Our target is a DUF4351 domain-containing protein from Sorangium cellulosum, or possibly one domain of it: MTALGRQGRQAGEREGRQEGQRSTLLKQLRLRFGELPEPVVARVRAADAAQIEGWTERVLTSPTLDDCLTER

We start from this helical minibinder of 88 residues: SRTAEDILNFIHSYYRRLVAKAEREARRGNRGMERILLRELDEAVDELKELVENFADRLSREEYRELLRELRRLRREGREALREIFGN

The site combines helical target residues, Q28, L31, T56 and V59, with the loop residues R32, L60 and T61. From the binder's first helix, D6, F10, S13, Y14 and R17 reach this surface, and from its second, E47, L48, L51 and F55. Keep in mind that the structures come from modelling and the effects on binding are predicted from them, with nothing measured.

We begin with E43→R, in the binder's second helix, where the glutamate just grazes target T61. This is predicted to make the binder neither tighter nor looser than the starting design. The binder docks differently, and the arginine finds no lasting partner. The starting design remains the current lead.

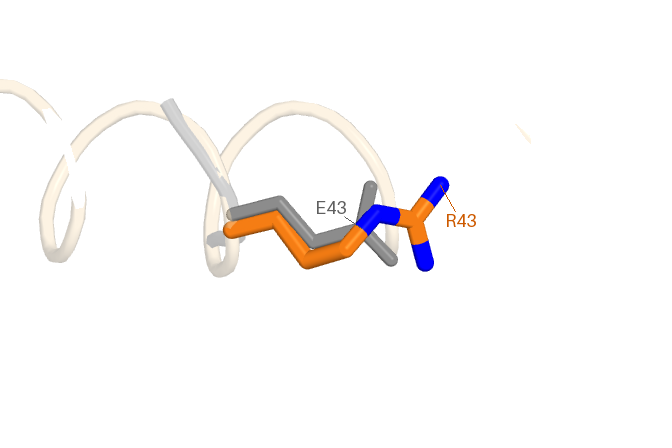
E43→R, with the old binder laid onto the new pose and no target residue near enough to draw; close-ups show old side chains in gray, new ones in orange and target residues in blue. These views use one predicted model apiece and draw its polar contacts as dashes; the text goes by what most predictions agree on, which may be fewer bonds.

Now take D6→W in the first helix, where the aspartate rests against target L31. If we make this change, the current lead is predicted to be the better binder. The mutant has no reliable docked structure, so we can only suspect that tryptophan is too bulky here. We keep D6.

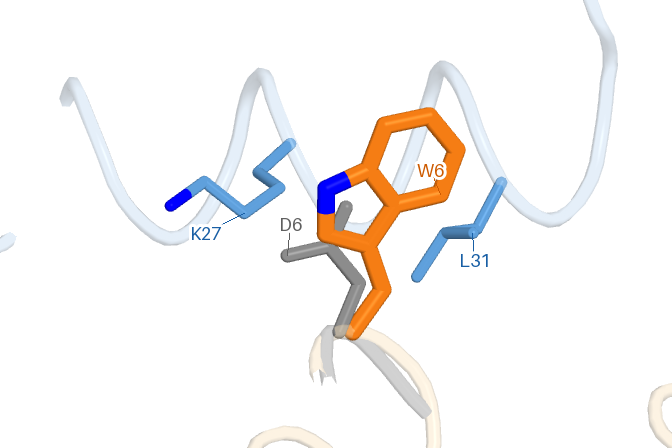
D6→W, laid onto the earlier pose, with target K27 and L31.

With Y14→F, we take the hydroxyl off a first-helix ring that lies against target L60. Predicted binding trails that of the current lead. The model cannot place this mutant with confidence, which leaves no contacts to explain the result. The tyrosine stays.

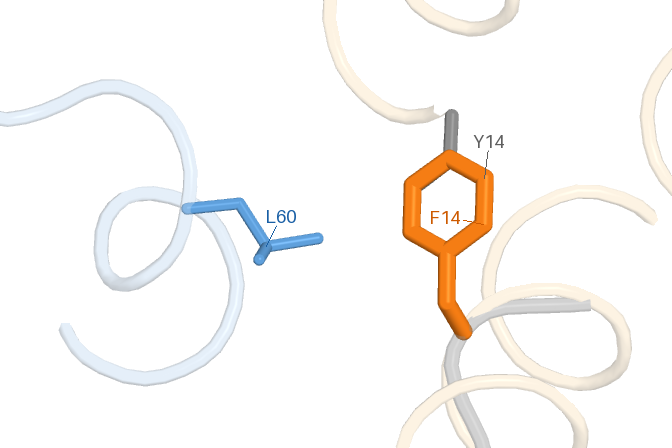
Y14→F, laid onto the earlier pose, with target L60.

Consider E47→N in the second helix. The glutamate forms a salt bridge with target R32 and touches L60. Relative to the current lead, the mutant is predicted to bind better. Asparagine leans on R32 and hydrogen-bonds to the backbone of L60, while binder A44 comes into contact with L60. A shorter, neutral side chain may let the helix settle against this loop, and that could be worth more than a salt bridge. This becomes the current lead.

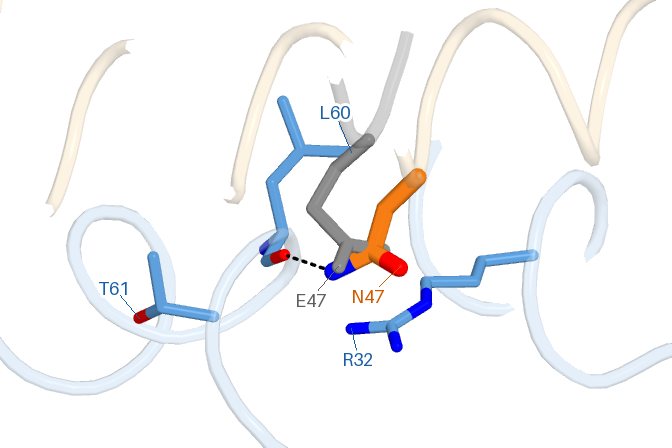
E47→N, with target R32, L60 and T61.

Back in the first helix, F10→V replaces a ring that spans target Q28, V59 and L60. The predicted affinity falls sharply. No dependable complex emerges, plausibly because a small, branched valine cannot fill the space the ring occupied. We keep F10.

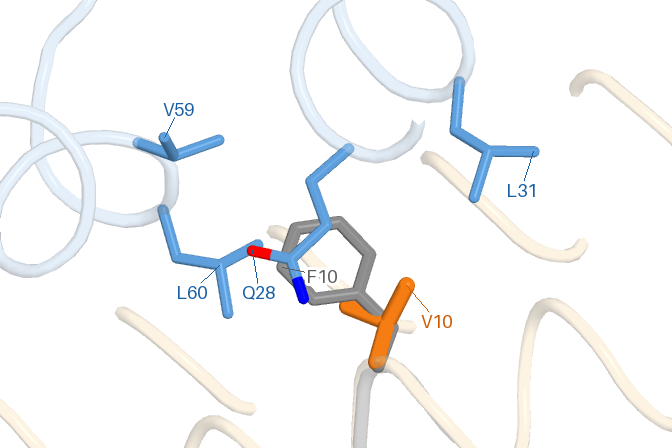
F10→V, laid onto the earlier pose, with target Q28, L31, V59 and L60.

F10→L puts a different aliphatic residue in place of that same ring. Here, modelled binding worsens. Leucine still meets target Q28 and L60 but misses V59, which suggests that hydrophobicity needs to come with enough reach. The current lead is unchanged.

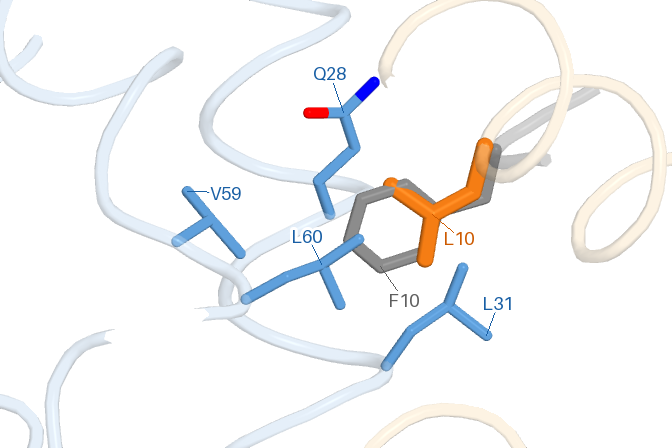
F10→L, with target Q28, L31, V59 and L60.

We return to Y14→F, now with N47 in the binder and the tyrosine still against target L60. The change is expected to give us a tighter binder than the current lead. Phenylalanine keeps the L60 contact, and binder F10 now also reaches target L31. So the same change has gone in opposite directions, with only position 47 differing between the backgrounds. Perhaps the wholly nonpolar ring pays off only once N47 has seated the binder against L60. We carry F14 forward.

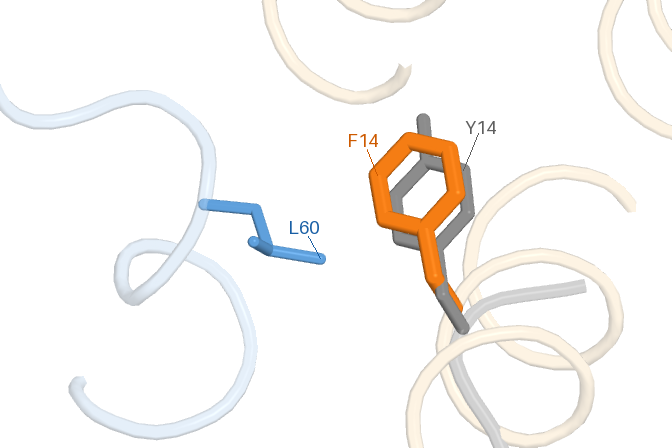
Y14→F, with target L60.

R73→E reverses a charge in the binder's third helix, at a position with no persistent target contact. With it, we expect the current lead to be outperformed. The glutamate has no regular partner on the target either, so contacts do not explain the gain, though overall charge might play a part. E73 joins the current lead.

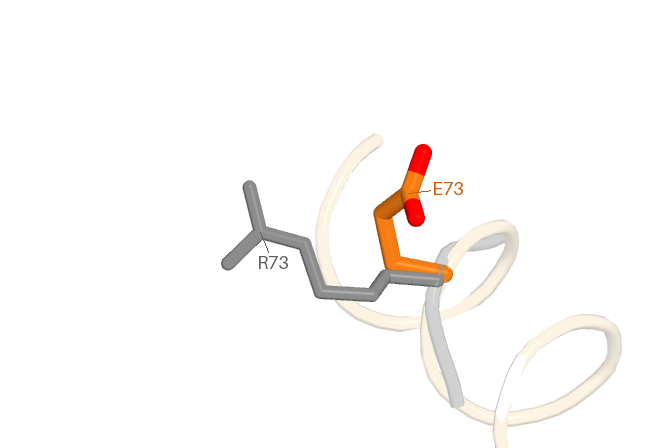
R73→E, with no target residue near enough to draw.

The next mutant is E23→R + E43→R + L51→I. In the first helix, E23 has no stable hold on the target. In the second, E43 brushes target L60 and T61, and L51 sits against L31 and R32. Computed binding surpasses that of the current lead. R23 stays out of contact, R43 rests on T61, and I51 keeps the leucine's partners. A better fit at T61 or L31 could contribute, but we cannot credit any single change. All three go forward.

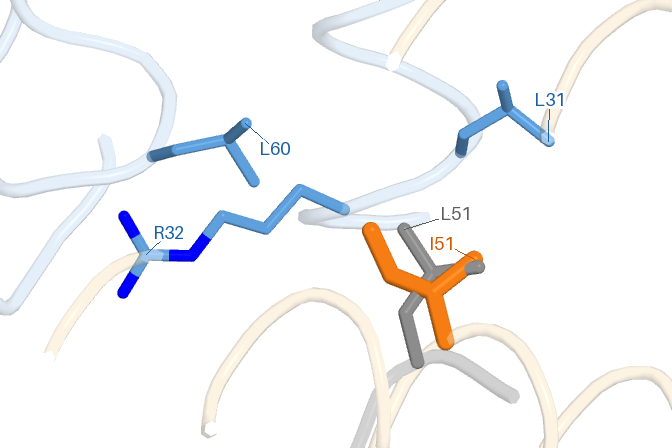
L51→I, with target L31, R32 and L60.

N47→A removes the amide that leans on target R32 and hydrogen-bonds to the L60 backbone. The mutant is predicted to bind about as well as the current lead. Alanine touches L60, but the hydrogen bond and the R32 contact are gone, and binder R43 lets go of T61. That suggests the earlier gain at 47 owed more to shedding the long, charged glutamate than to the hydrogen bond. We stay with N47.

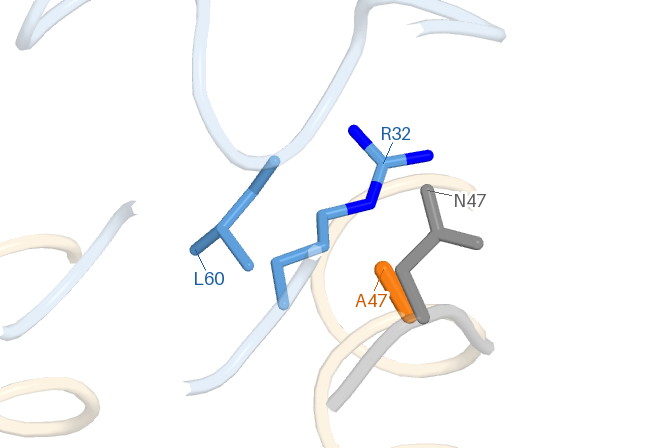
N47→A, with target R32 and L60.

In F10→T + A44→Y + L48→I, each original residue touches target L60, and F10 also covers Q28, L31 and V59. The computed affinity drops steeply, and the model finds no trustworthy way to dock the mutant. A small, polar threonine is a likely problem, given what we have seen at 10, but tyrosine could also crowd L60 and isoleucine could fit it poorly. We keep none of these.

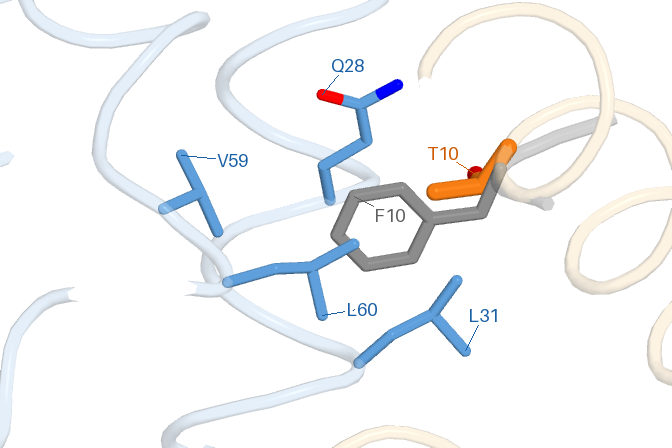
F10→T, laid onto the earlier pose, with target Q28, L31, V59 and L60.

R43→K swaps one long, positive side chain for another, where the arginine lies against target T61. In the prediction, binding holds. Lysine makes the same contact, so the guanidinium group seems dispensable. The current lead retains R43.

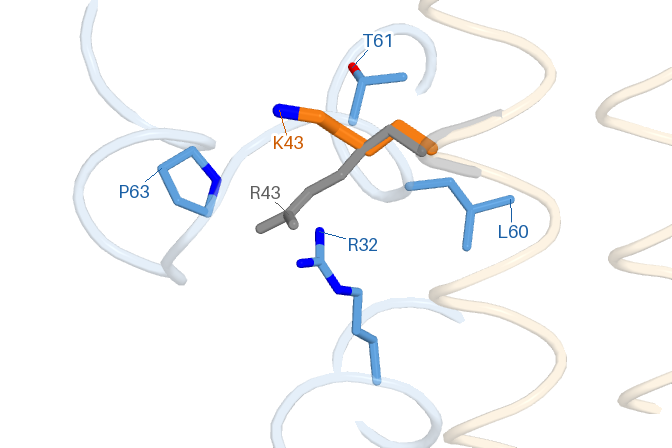
R43→K, with target R32, L60, T61 and P63.

A helical turn away, E40→R replaces a glutamate that also rests on target T61. This leaves modelled binding no tighter or looser than in the current lead. Arginine keeps the contact, so against this neutral threonine the sign of the charge appears to matter little. E40 stays.

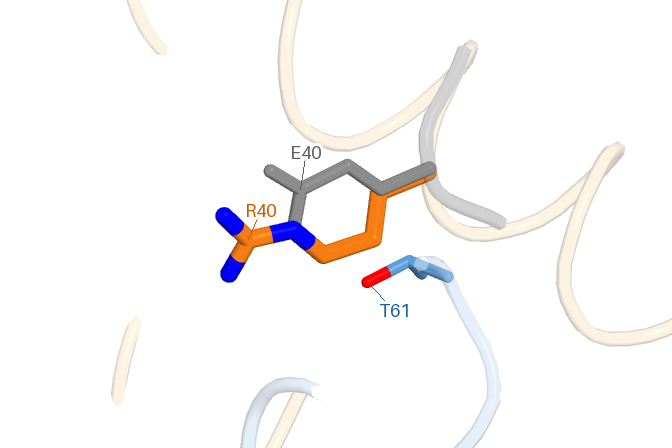
E40→R, with target T61.

Now we have D6→G + R43→A + I51→L. In the current lead, D6 lies against target K27 and forms a salt bridge with it, R43 meets T61, and I51 meets L31 and R32. If these changes go in, the current lead is predicted to be much the better binder. The mutant has no convincing placement on the target. Glycine cannot make the salt bridge and may loosen the helix, while alanine offers T61 little, but we cannot separate the three effects. We set the mutant aside.

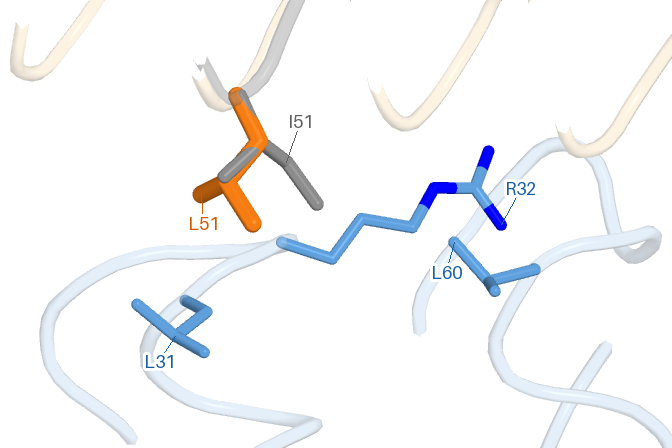
I51→L, laid onto the earlier pose, with target L31, R32 and L60.

R43→L puts a hydrophobic residue where the arginine meets target T61. Modelled binding resembles that of the current lead. Leucine also rests on T61, suggesting that this position needs no charge. We continue with arginine.

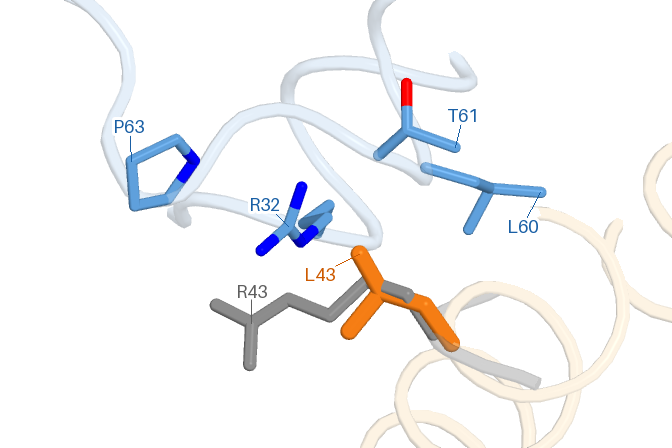
R43→L, with target R32, L60, T61 and P63.

In the first helix, I7→L alters a residue that only skims target L31. Relative to the current lead, the mutant is expected to bind about the same. Leucine makes fuller contact with L31, but the binder also moves on the target, which may offset any benefit. I7 remains.

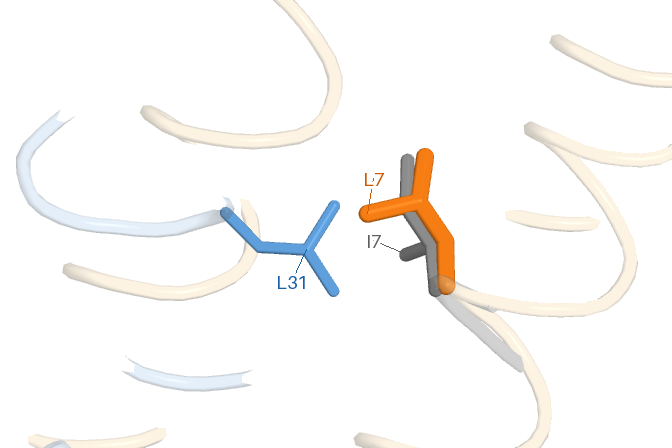
I7→L, with the old binder laid onto the new pose, beside target L31.

R43→V shortens the side chain lying on target T61. The expected affinity stays about where it was. Valine only grazes L60 and T61, so even close contact from this position seems optional. The current lead stands.

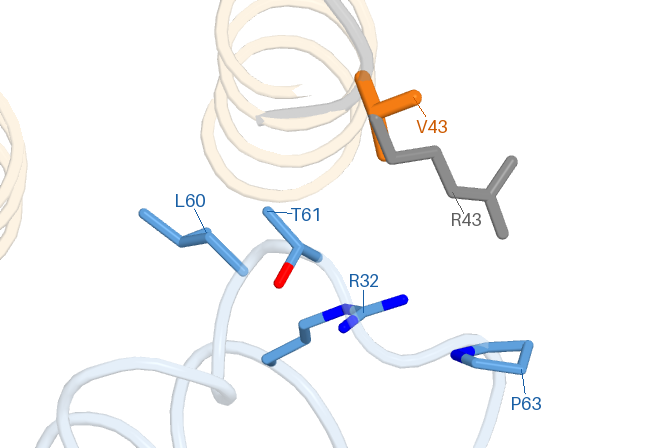
R43→V, with target R32, L60, T61 and P63.

Then there is F10→M + I51→L + E80→R. F10 covers target Q28, L31, V59 and L60, I51 meets L31 and R32, and E80, in the third helix, has no regular partner. Predicted binding worsens greatly. Methionine misses V59, and binder A44 loses L60, while L51 keeps the isoleucine's contacts and R80 makes none that last. Losing the ring is a plausible cause, since leucine at 10 also missed V59, though the other changes may contribute. We keep the current lead.

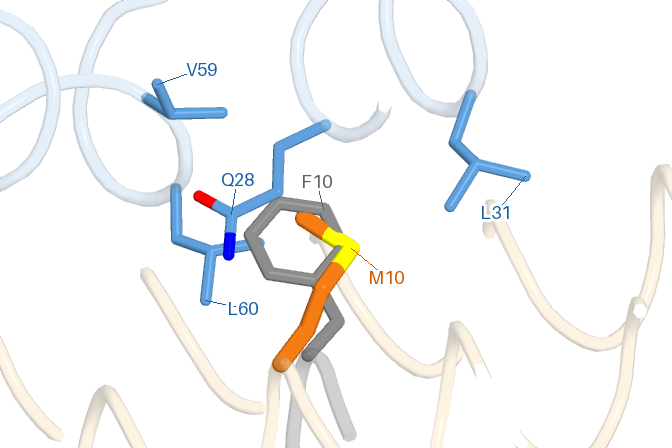
F10→M, with target Q28, L31, V59 and L60.

That leaves Y14→F + E23→R + E43→R + E47→N + L51→I + R73→E as our best design, with a confidently modelled interface and far better predicted binding than the start: SRTAEDILNFIHSFYRRLVAKARREARRGNRGMERILLRELDRAVDNLKEIVENFADRLSREEYRELLRELRELRREGREALREIFGN

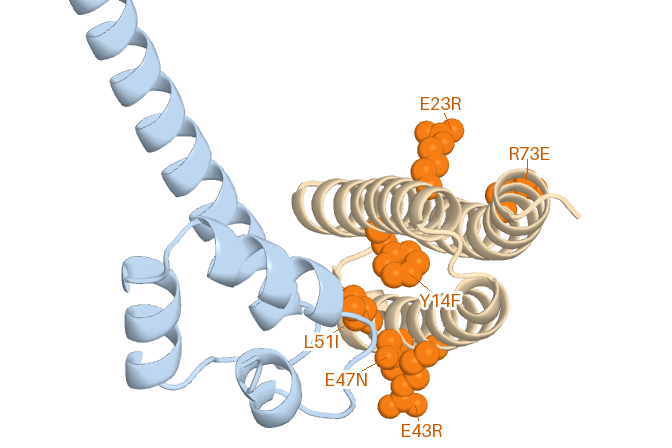
The whole final complex, with the target in pale blue, the binder in pale orange and side chains that differ from the start as orange spheres.

So what does this target want? The predictions favor a close, largely hydrophobic fit around its L31, V59 and L60. Binder F10 is central, and every mutant that replaced it fared worse. F14, A44 and L48 surround target L60, while I51 and F55 cover L31. At 47, the predictions favor a small neutral residue, asparagine or alanine, and phenylalanine at 14 is favored only after the glutamate at 47 is gone. Isoleucine at 51 is a reasonable choice, though never tested alone.

Around that core, the model pairs binder D6 with target K27 and binder R24 with target E57, and rests binder R17 on target T56. Positions 40 and 43, facing T61, tolerate varied side chains, and glutamate is favored at 73 without a contact to explain it. The predictions argue against smaller or non-aromatic residues at 10, against tryptophan at 6, and against keeping glutamate at 47 just for its salt bridge.